Biochemist: The target is a bacterial HTH arsR-type domain-containing protein.

Target sequence: MITDSEMDGVFQALAHATRREILDHLRDEPGIPVGQLAKKFDVSRIAVMAHLSVLERANLIVSEKDGRTRKLYLNAVPIQQIHQRWTDSFSEHFASRVTTLKQAAEQAAKQGE

Starting minibinder: SDEDEEAIEELIEALRAAKKAGGSGAARKIINKMEDDFDEMAEQFEKKVEKRVKDSGGSDDAVAIMVEFVKIVVKRLREEFSKMLEAVEKAINQ

The two are predicted to dock like this:
Amino acid sequence: MITDSEMDGVFQALAHATRREILDHLRDEPGIPVGQLAKKFDVSRIAVMAHLSVLERANLIVSEKDGRTRKLYLNAVPIQQIHQRWTDSFSEHFASRVTTLKQAAEQAAKQGE
Amino acid sequence: SDEDEEAIEELIEALRAAKKAGGSGAARKIINKMEDDFDEMAEQFEKKVEKRVKDSGGSDDAVAIMVEFVKIVVKRLREEFSKMLEAVEKAINQ
Repeated sequence: MITDSEMDGVFQALAHATRREILDHLRDEPGIPVGQLAKKFDVSRIAVMAHLSVLERANLIVSEKDGRTRKLYLNAVPIQQIHQRWTDSFSEHFASRVTTLKQAAEQAAKQGE
Repeated sequence: SDEDEEAIEELIEALRAAKKAGGSGAARKIINKMEDDFDEMAEQFEKKVEKRVKDSGGSDDAVAIMVEFVKIVVKRLREEFSKMLEAVEKAINQ
């Protein structure tokens, strides 16, 4: 299960418009070479590489060396893990409330008889 | 899951009994309470998640992204909950 520290790191990595645009490109063009990706942005190649390092540290991208080329892929696993953790946490909280409401329905049935 | 299906069936049976004893109004009142409780808990859950990121030193931008994401998750859960309540209501009226 994703830890609090890992989850915080994901949101901090997403807190930059350029990094979100990078992830959008990786969704649309899986395996895009770093050089080709960098050409899509109006910032220096060095700035793009710094953004990629932040995303990689947050485990939001995976890179694969293919000869002299570095190919990039979106890694959705941390986002999926956050979604699952929050879904599980909310559902557990709500299940106890449903039990209480079920008991109220049972009490209402008894009183009407 | 199998446990969720059993819980839903138990809820349906309890609501059918309430409807038989106190009419459709009694069952409707309990269903409305379930909706209100879901919405209240969803709001409290969102505040809890926001507080935790703020307490961990998250930037305003990180907090904003996290708040947006948790709202998407809660919205999805609310849609699934509404579909479940529609199915429950149909089942108690058969």

Structural biologist: Nothing here is measured in a lab; structures and outcomes alike are computed predictions.

Biochemist: Is the binder's Leu77Gln variant likely to gain or lose affinity?

Structural biologist: Likely to lose it, so the start remains the running best. In helix 3, binder Leu77 rests against the target's Thr87 and Phe90. With glutamine, the binder cannot be placed reliably, so I can only infer that a polar amide suits this greasy spot poorly.

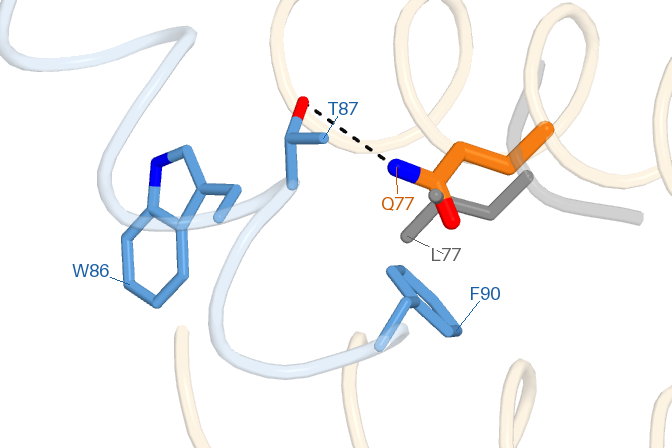
Leu77Gln beside target Trp86, Thr87 and Phe90, with the old side chain gray, the new one orange and target residues blue. Dashes in these pictures mark polar contacts in a single prediction; some don't hold up in repeat predictions, and the text doesn't count them.

Biochemist: How does Val73Ile + Arg76Glu compare with the running best?

Structural biologist: It probably outperforms it, and both mutations are kept. In helix 3, Ile73 retains valine's contacts with target His83 and Trp86. Binder Arg76 has no steady partner, whereas Glu76 hydrogen-bonds to that histidine. Either the bond or the extra hydrophobic bulk could help.

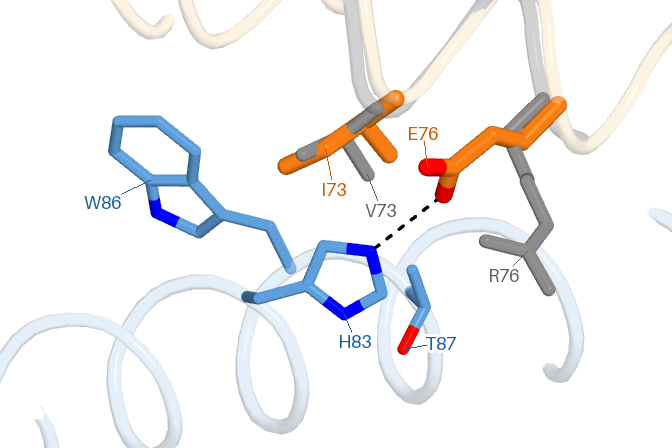
Val73Ile + Arg76Glu with target His83, Trp86 and Thr87.

Biochemist: What would you anticipate for binding with Asn32Asp?

Structural biologist: A predicted improvement, so it carries forward. Neither side chain at this helix 2 position steadily contacts the target. Elsewhere, binder Ile8 gains target Val98, and binder Leu11 and Ile30 gain target Leu101, but no direct contact explains the result.

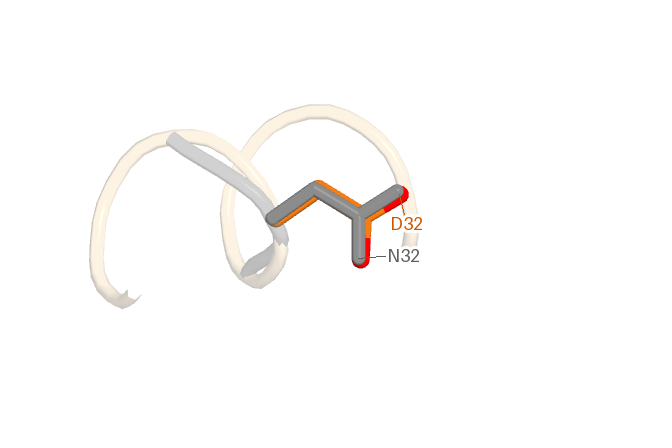
Asn32Asp, with no target residue close enough to draw.

Biochemist: Is Asp4Leu + Ser59Glu likely to raise or lower affinity?

Structural biologist: It is predicted to raise it, and becomes the running best. In helix 1, Asp4 has no stable contact, but Leu4 lies against target Phe94 and Ala95, while nearby binder Ala7 gains target Ala95 and Val98. Loop position 59 has no steady partner either way. A longer hydrophobic patch is a plausible cause, though the mutations are not separated.

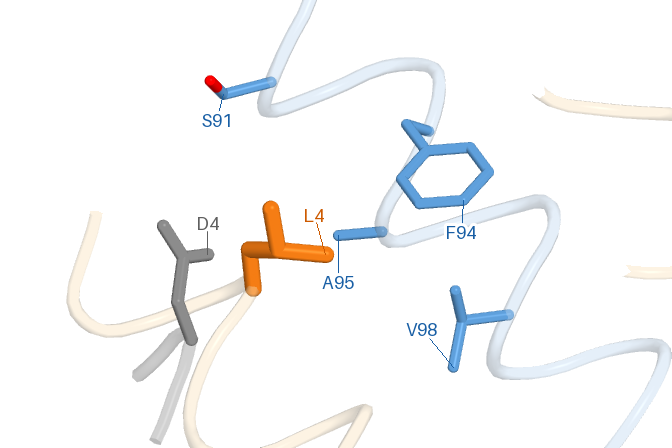
Asp4Leu with target Ser91, Phe94, Ala95 and Val98.

Biochemist: How does Ile8Leu + Leu11Phe + Ala17Leu measure up?

Structural biologist: It probably matches the running best, which stays. These helix 1 positions keep their target partners: 8 meets Val98, 11 meets Val98, Leu101 and Lys102, and 17 only grazes Ala109. The new hydrophobic side chains seem to do much the same job.

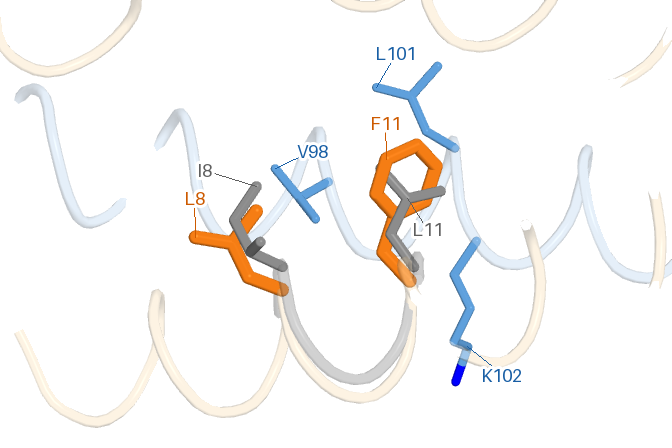
Ile8Leu + Leu11Phe with target Val98, Leu101 and Lys102.

Biochemist: What would you expect from Leu11Phe + Ala62Ile?

Structural biologist: Essentially no change in predicted binding, so neither is kept. Binder Phe11 again covers the same residues as leucine. In helix 3, Ile62 keeps alanine's contact with target Gln12 and adds target Ala15, without evident benefit.

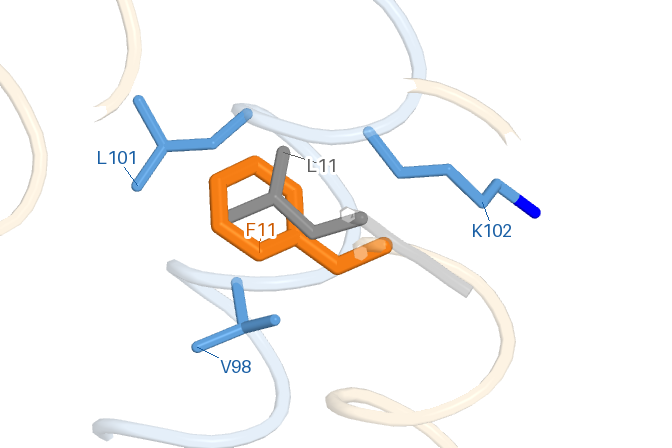
Leu11Phe with target Val98, Leu101 and Lys102.

Biochemist: Would Glu3Arg + Phe45Tyr + Glu76Gln gain or lose affinity?

Structural biologist: Likely neither; predicted affinity holds, and the running best stays. Binder Arg3 removes a like-charge pairing with target Glu92 and hydrogen-bonds to target Ser96. In helix 2, Tyr45 keeps the ring contacts with target Trp86 and Phe90 and adds a hydrogen bond to the tryptophan's backbone. Binder Gln76 still bonds to target His83. The new bonds may merely repay the cost of displacing water.

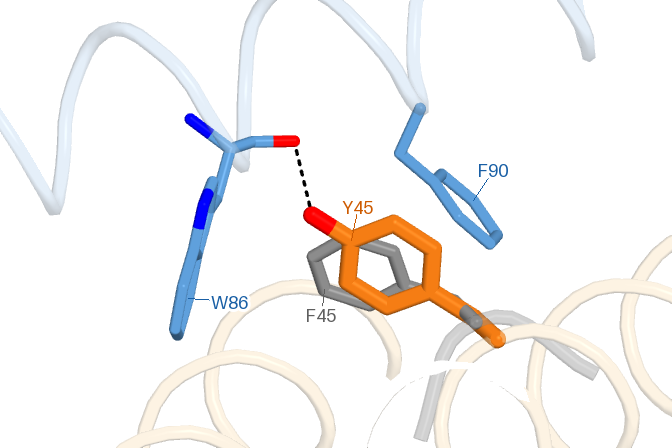
Phe45Tyr with target Trp86 and Phe90.

Biochemist: How does Ala14Phe + Lys33Val + Ala62Trp fare against the running best?

Structural biologist: It probably underperforms by a wide margin, and is dropped. Binder Ala14 touches target Ala105, while Phe14 also reaches Leu101 and Lys102. Binder Val33 all but loses lysine's contact with target Leu101, and Trp62 spreads from target Gln12 onto Asp8 and Phe11. Meanwhile, binder Leu4 loses target Ala95, and binder Ala7 and Ile8 lose target Val98. Added bulk may be levering helix 1 away.

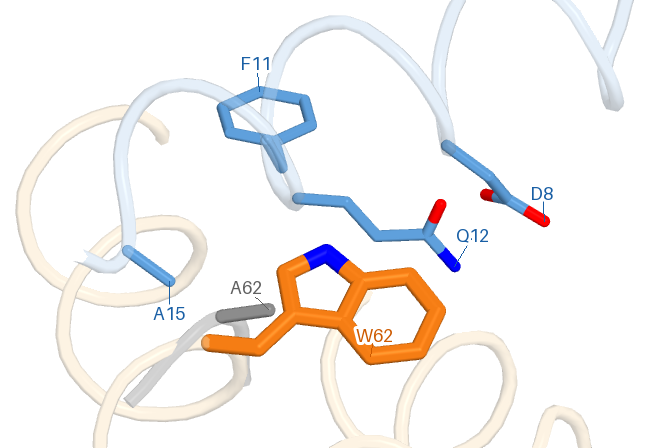
Ala62Trp with target Asp8, Phe11, Gln12 and Ala15.

Biochemist: What do you anticipate from Ala14Trp + Ser56Tyr?

Structural biologist: A large predicted decline, so neither is kept. Binder Trp14 also extends to target Leu101 and Lys102, and Tyr56, in helix 2, leans on target Asp8, which serine only brushes. The same early helix 1 contacts vanish as in the previous round. That suggests position 14 lacks room for a ring, although neither round isolates it.

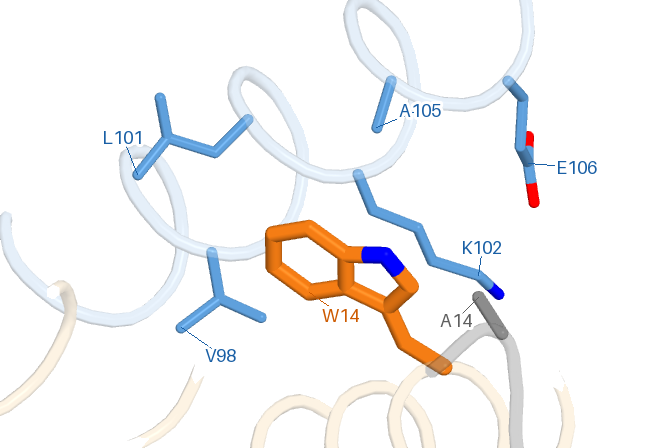
Ala14Trp with target Leu101, Lys102 and Ala105.

Biochemist: Is affinity likely to rise or fall with Ala7Gly + Phe69His?

Structural biologist: It is predicted to fall sharply, and the pair is discarded. In helix 3, Phe69 nestles among target Phe11, Ile79, Ile82, His83 and Trp86; the more polar histidine just skims His83. Binder Ala7 meets target Ala95 and Val98, whereas glycine scarcely reaches Val98 and may loosen the helix. Both mutations give up nonpolar contact, so either could be responsible.

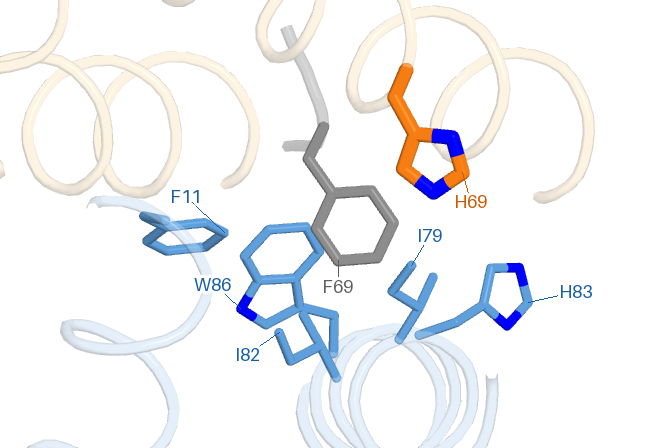
Phe69His with target Phe11, Ile79, Ile82, His83 and Trp86.

Biochemist: How does Ala18Pro + Phe81Tyr compare?

Structural biologist: It probably falls far short of the running best, which stays. Binder Ala18 touches target Ala108 and Ala109, but proline has no steady contact, and its helix 1 neighbours lose target Ala105 and Ala109. Proline lacks the backbone hydrogen a helix needs and may distort it. In helix 3, Tyr81 still meets target Phe94, though its hydroxyl could carry a cost too.

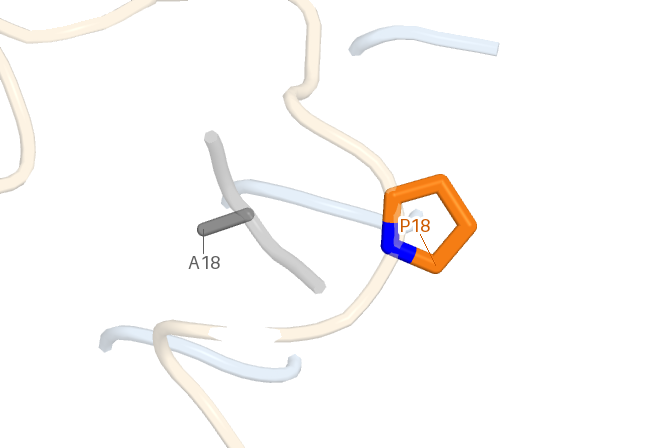
Ala18Pro, with the old binder laid onto the new pose and no target residue near enough to draw.

Biochemist: What would Leu11Val + Ala26Arg + Asp37Asn do to binding?

Structural biologist: I expect a decline, so these are left behind. The shorter binder Val11 keeps target Val98 and Lys102 but misses Leu101. In helix 2, Asn37 replaces a salt bridge to target Arg97 with a hydrogen bond, and Arg26, like alanine, makes only glancing contact. Thinner packing and the lost charge pair could both matter.

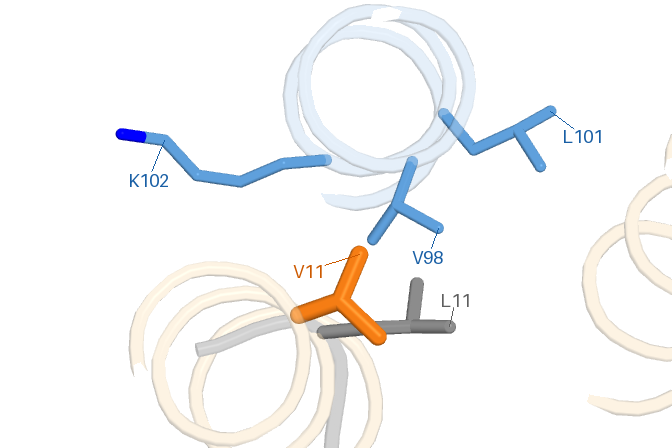
Leu11Val with target Val98, Leu101 and Lys102.

Biochemist: Is Ala42Phe + Arg52Lys likely to gain or lose affinity?

Structural biologist: Likely to lose it, leaving the running best unchanged. In helix 2, position 42 touches target Phe90 either way. Binder Arg52 forms salt bridges with target Asp4 and Asp8, while lysine holds neither. Arginine's reach and broad charged group may matter, though the bulkier Phe42 could also contribute.

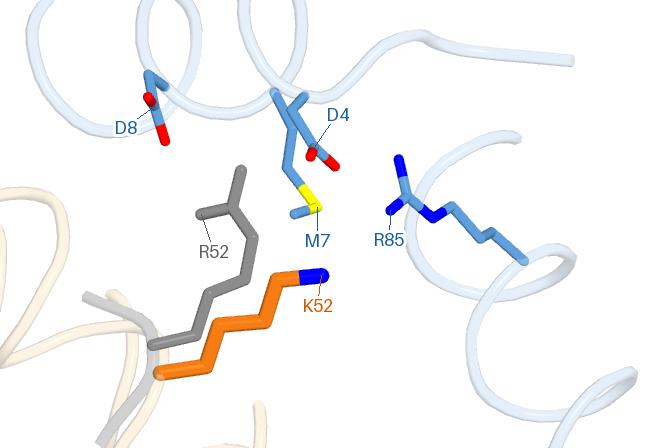
Arg52Lys with target Asp4, Met7, Asp8 and Arg85.

Biochemist: How does Phe38Leu + Leu77Ser + Phe81Ile stand against the running best?

Structural biologist: It probably underperforms, and is not adopted. Binder Leu38, in helix 2, still meets target Phe90 and Phe94; binder Ser77 still meets the former, and Ile81 now touches both rather than just the latter. The contacts alone don't explain the decline, but smaller side chains may cover these rings less fully. A polar residue at 77 also echoes the first round.

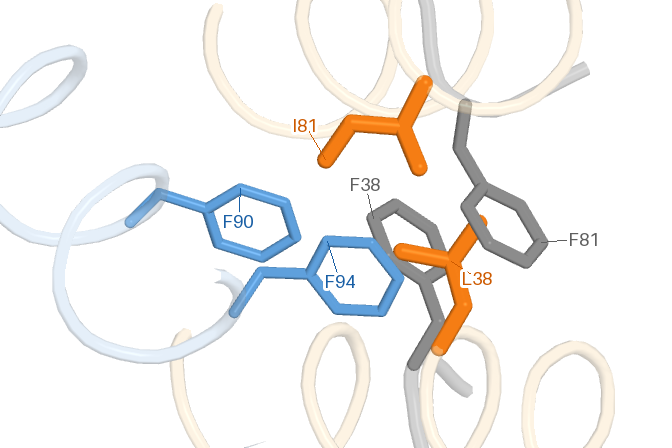
Phe38Leu + Phe81Ile with target Phe90 and Phe94.

Biochemist: What outcome would you anticipate for Ile30Phe + Met66Arg + Ile73Phe?

Structural biologist: A predicted improvement, and all three carry forward. In helix 2, Phe30 keeps target Ala104 and Ala105 and trades Leu101 for Ala108. In helix 3, Arg66 keeps target Phe11, gives up Trp86 and forms a salt bridge with Asp8. Binder Phe73 adds target Thr87 to His83 and Trp86. Broader rings and a matched charge may each help, but none can be singled out.

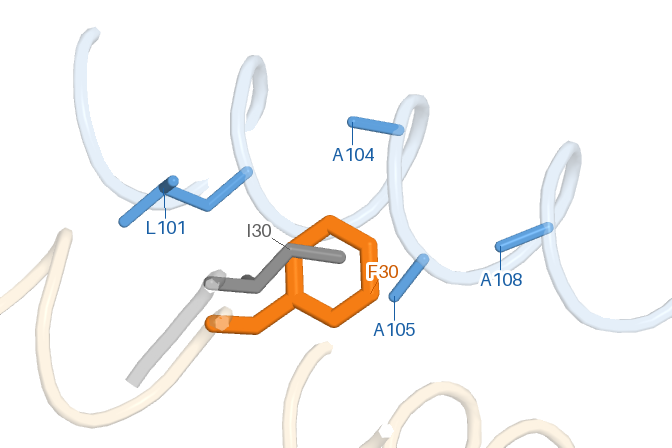
Ile30Phe with target Leu101, Ala104, Ala105 and Ala108.

Biochemist: Would Ile65Leu + Phe73Ile strengthen or weaken binding?

Structural biologist: It is predicted to weaken it, so the running best stays. In helix 3, Ile65 contacts target Phe11, Leu14 and Arg20, whereas leucine meets Leu14 and Ala15. Returning binder position 73 to isoleucine loses target Thr87. Altered branching, the missing ring or both may loosen the fit.

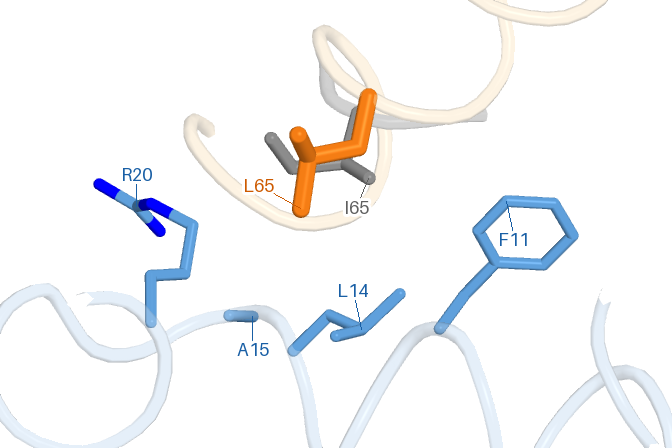
Ile65Leu with target Phe11, Leu14, Ala15 and Arg20.

Biochemist: How does Ala18Val + Asp37Ala + Val70Ala compare with the running best?

Structural biologist: It probably matches it, and is not kept. Binder Val18 settles against target Ala105 and Ala109, which alanine now only grazes. Binder Ala37 touches target Arg97 without the salt bridge, and binder Ala70 still meets target Trp86. Gains and losses may cancel, or each may be small.

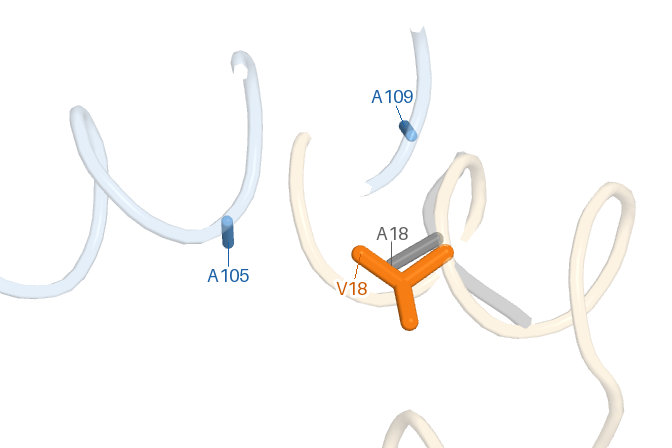
Ala18Val with target Ala105 and Ala109.

Biochemist: Which design is best overall?

Structural biologist: The one carrying Asp4Leu + Ile30Phe + Asn32Asp + Ser59Glu + Met66Arg + Val73Phe + Arg76Glu. It is predicted to be far better than the start, with a confidently modelled interface.

Its sequence: SDELEEAIEELIEALRAAKKAGGSGAARKFIDKMEDDFDEMAEQFEKKVEKRVKDSGGEDDAVAIRVEFVKIFVKELREEFSKMLEAVEKAINQ

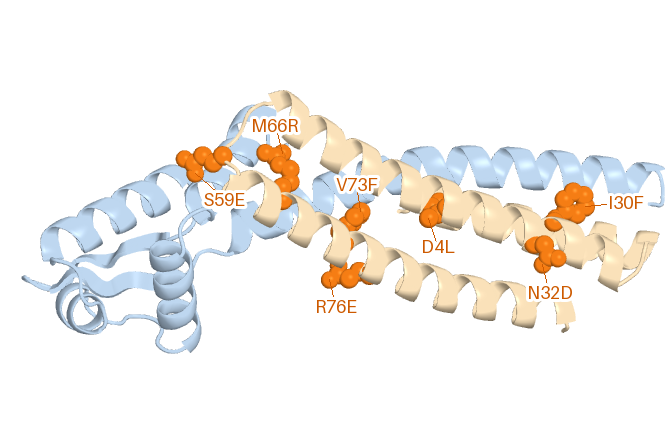
The final complex, with the target pale blue, the binder pale orange and side chains that differ from the start as orange spheres.

Biochemist: What does this target want from a binder?

Structural biologist: The predictions favor a long hydrophobic face with polar partners along it, though most evidence comes from combined mutations. Binder Ile65, Phe69 and Phe73 supply branched and aromatic side chains around target Phe11, Leu14, His83 and Trp86. Binder Phe38, Met41, Phe45, Leu77 and Phe81 cover target Phe90 and Phe94. Along the target stretch from Phe94 to Ala108, the favored binder has leucine at 4, leucine or phenylalanine at 11, phenylalanine at 30, and small alanines at 7 and 14.

For polar contacts, they favor binder arginines at 52 and 66 facing target Asp4 and Asp8, and glutamate or glutamine at 76 for target His83. They argue against binder variants with a ring at 14, glycine at 7, proline at 18, a shorter side chain at 11, lysine at 52, or polar residues at 69 and 77.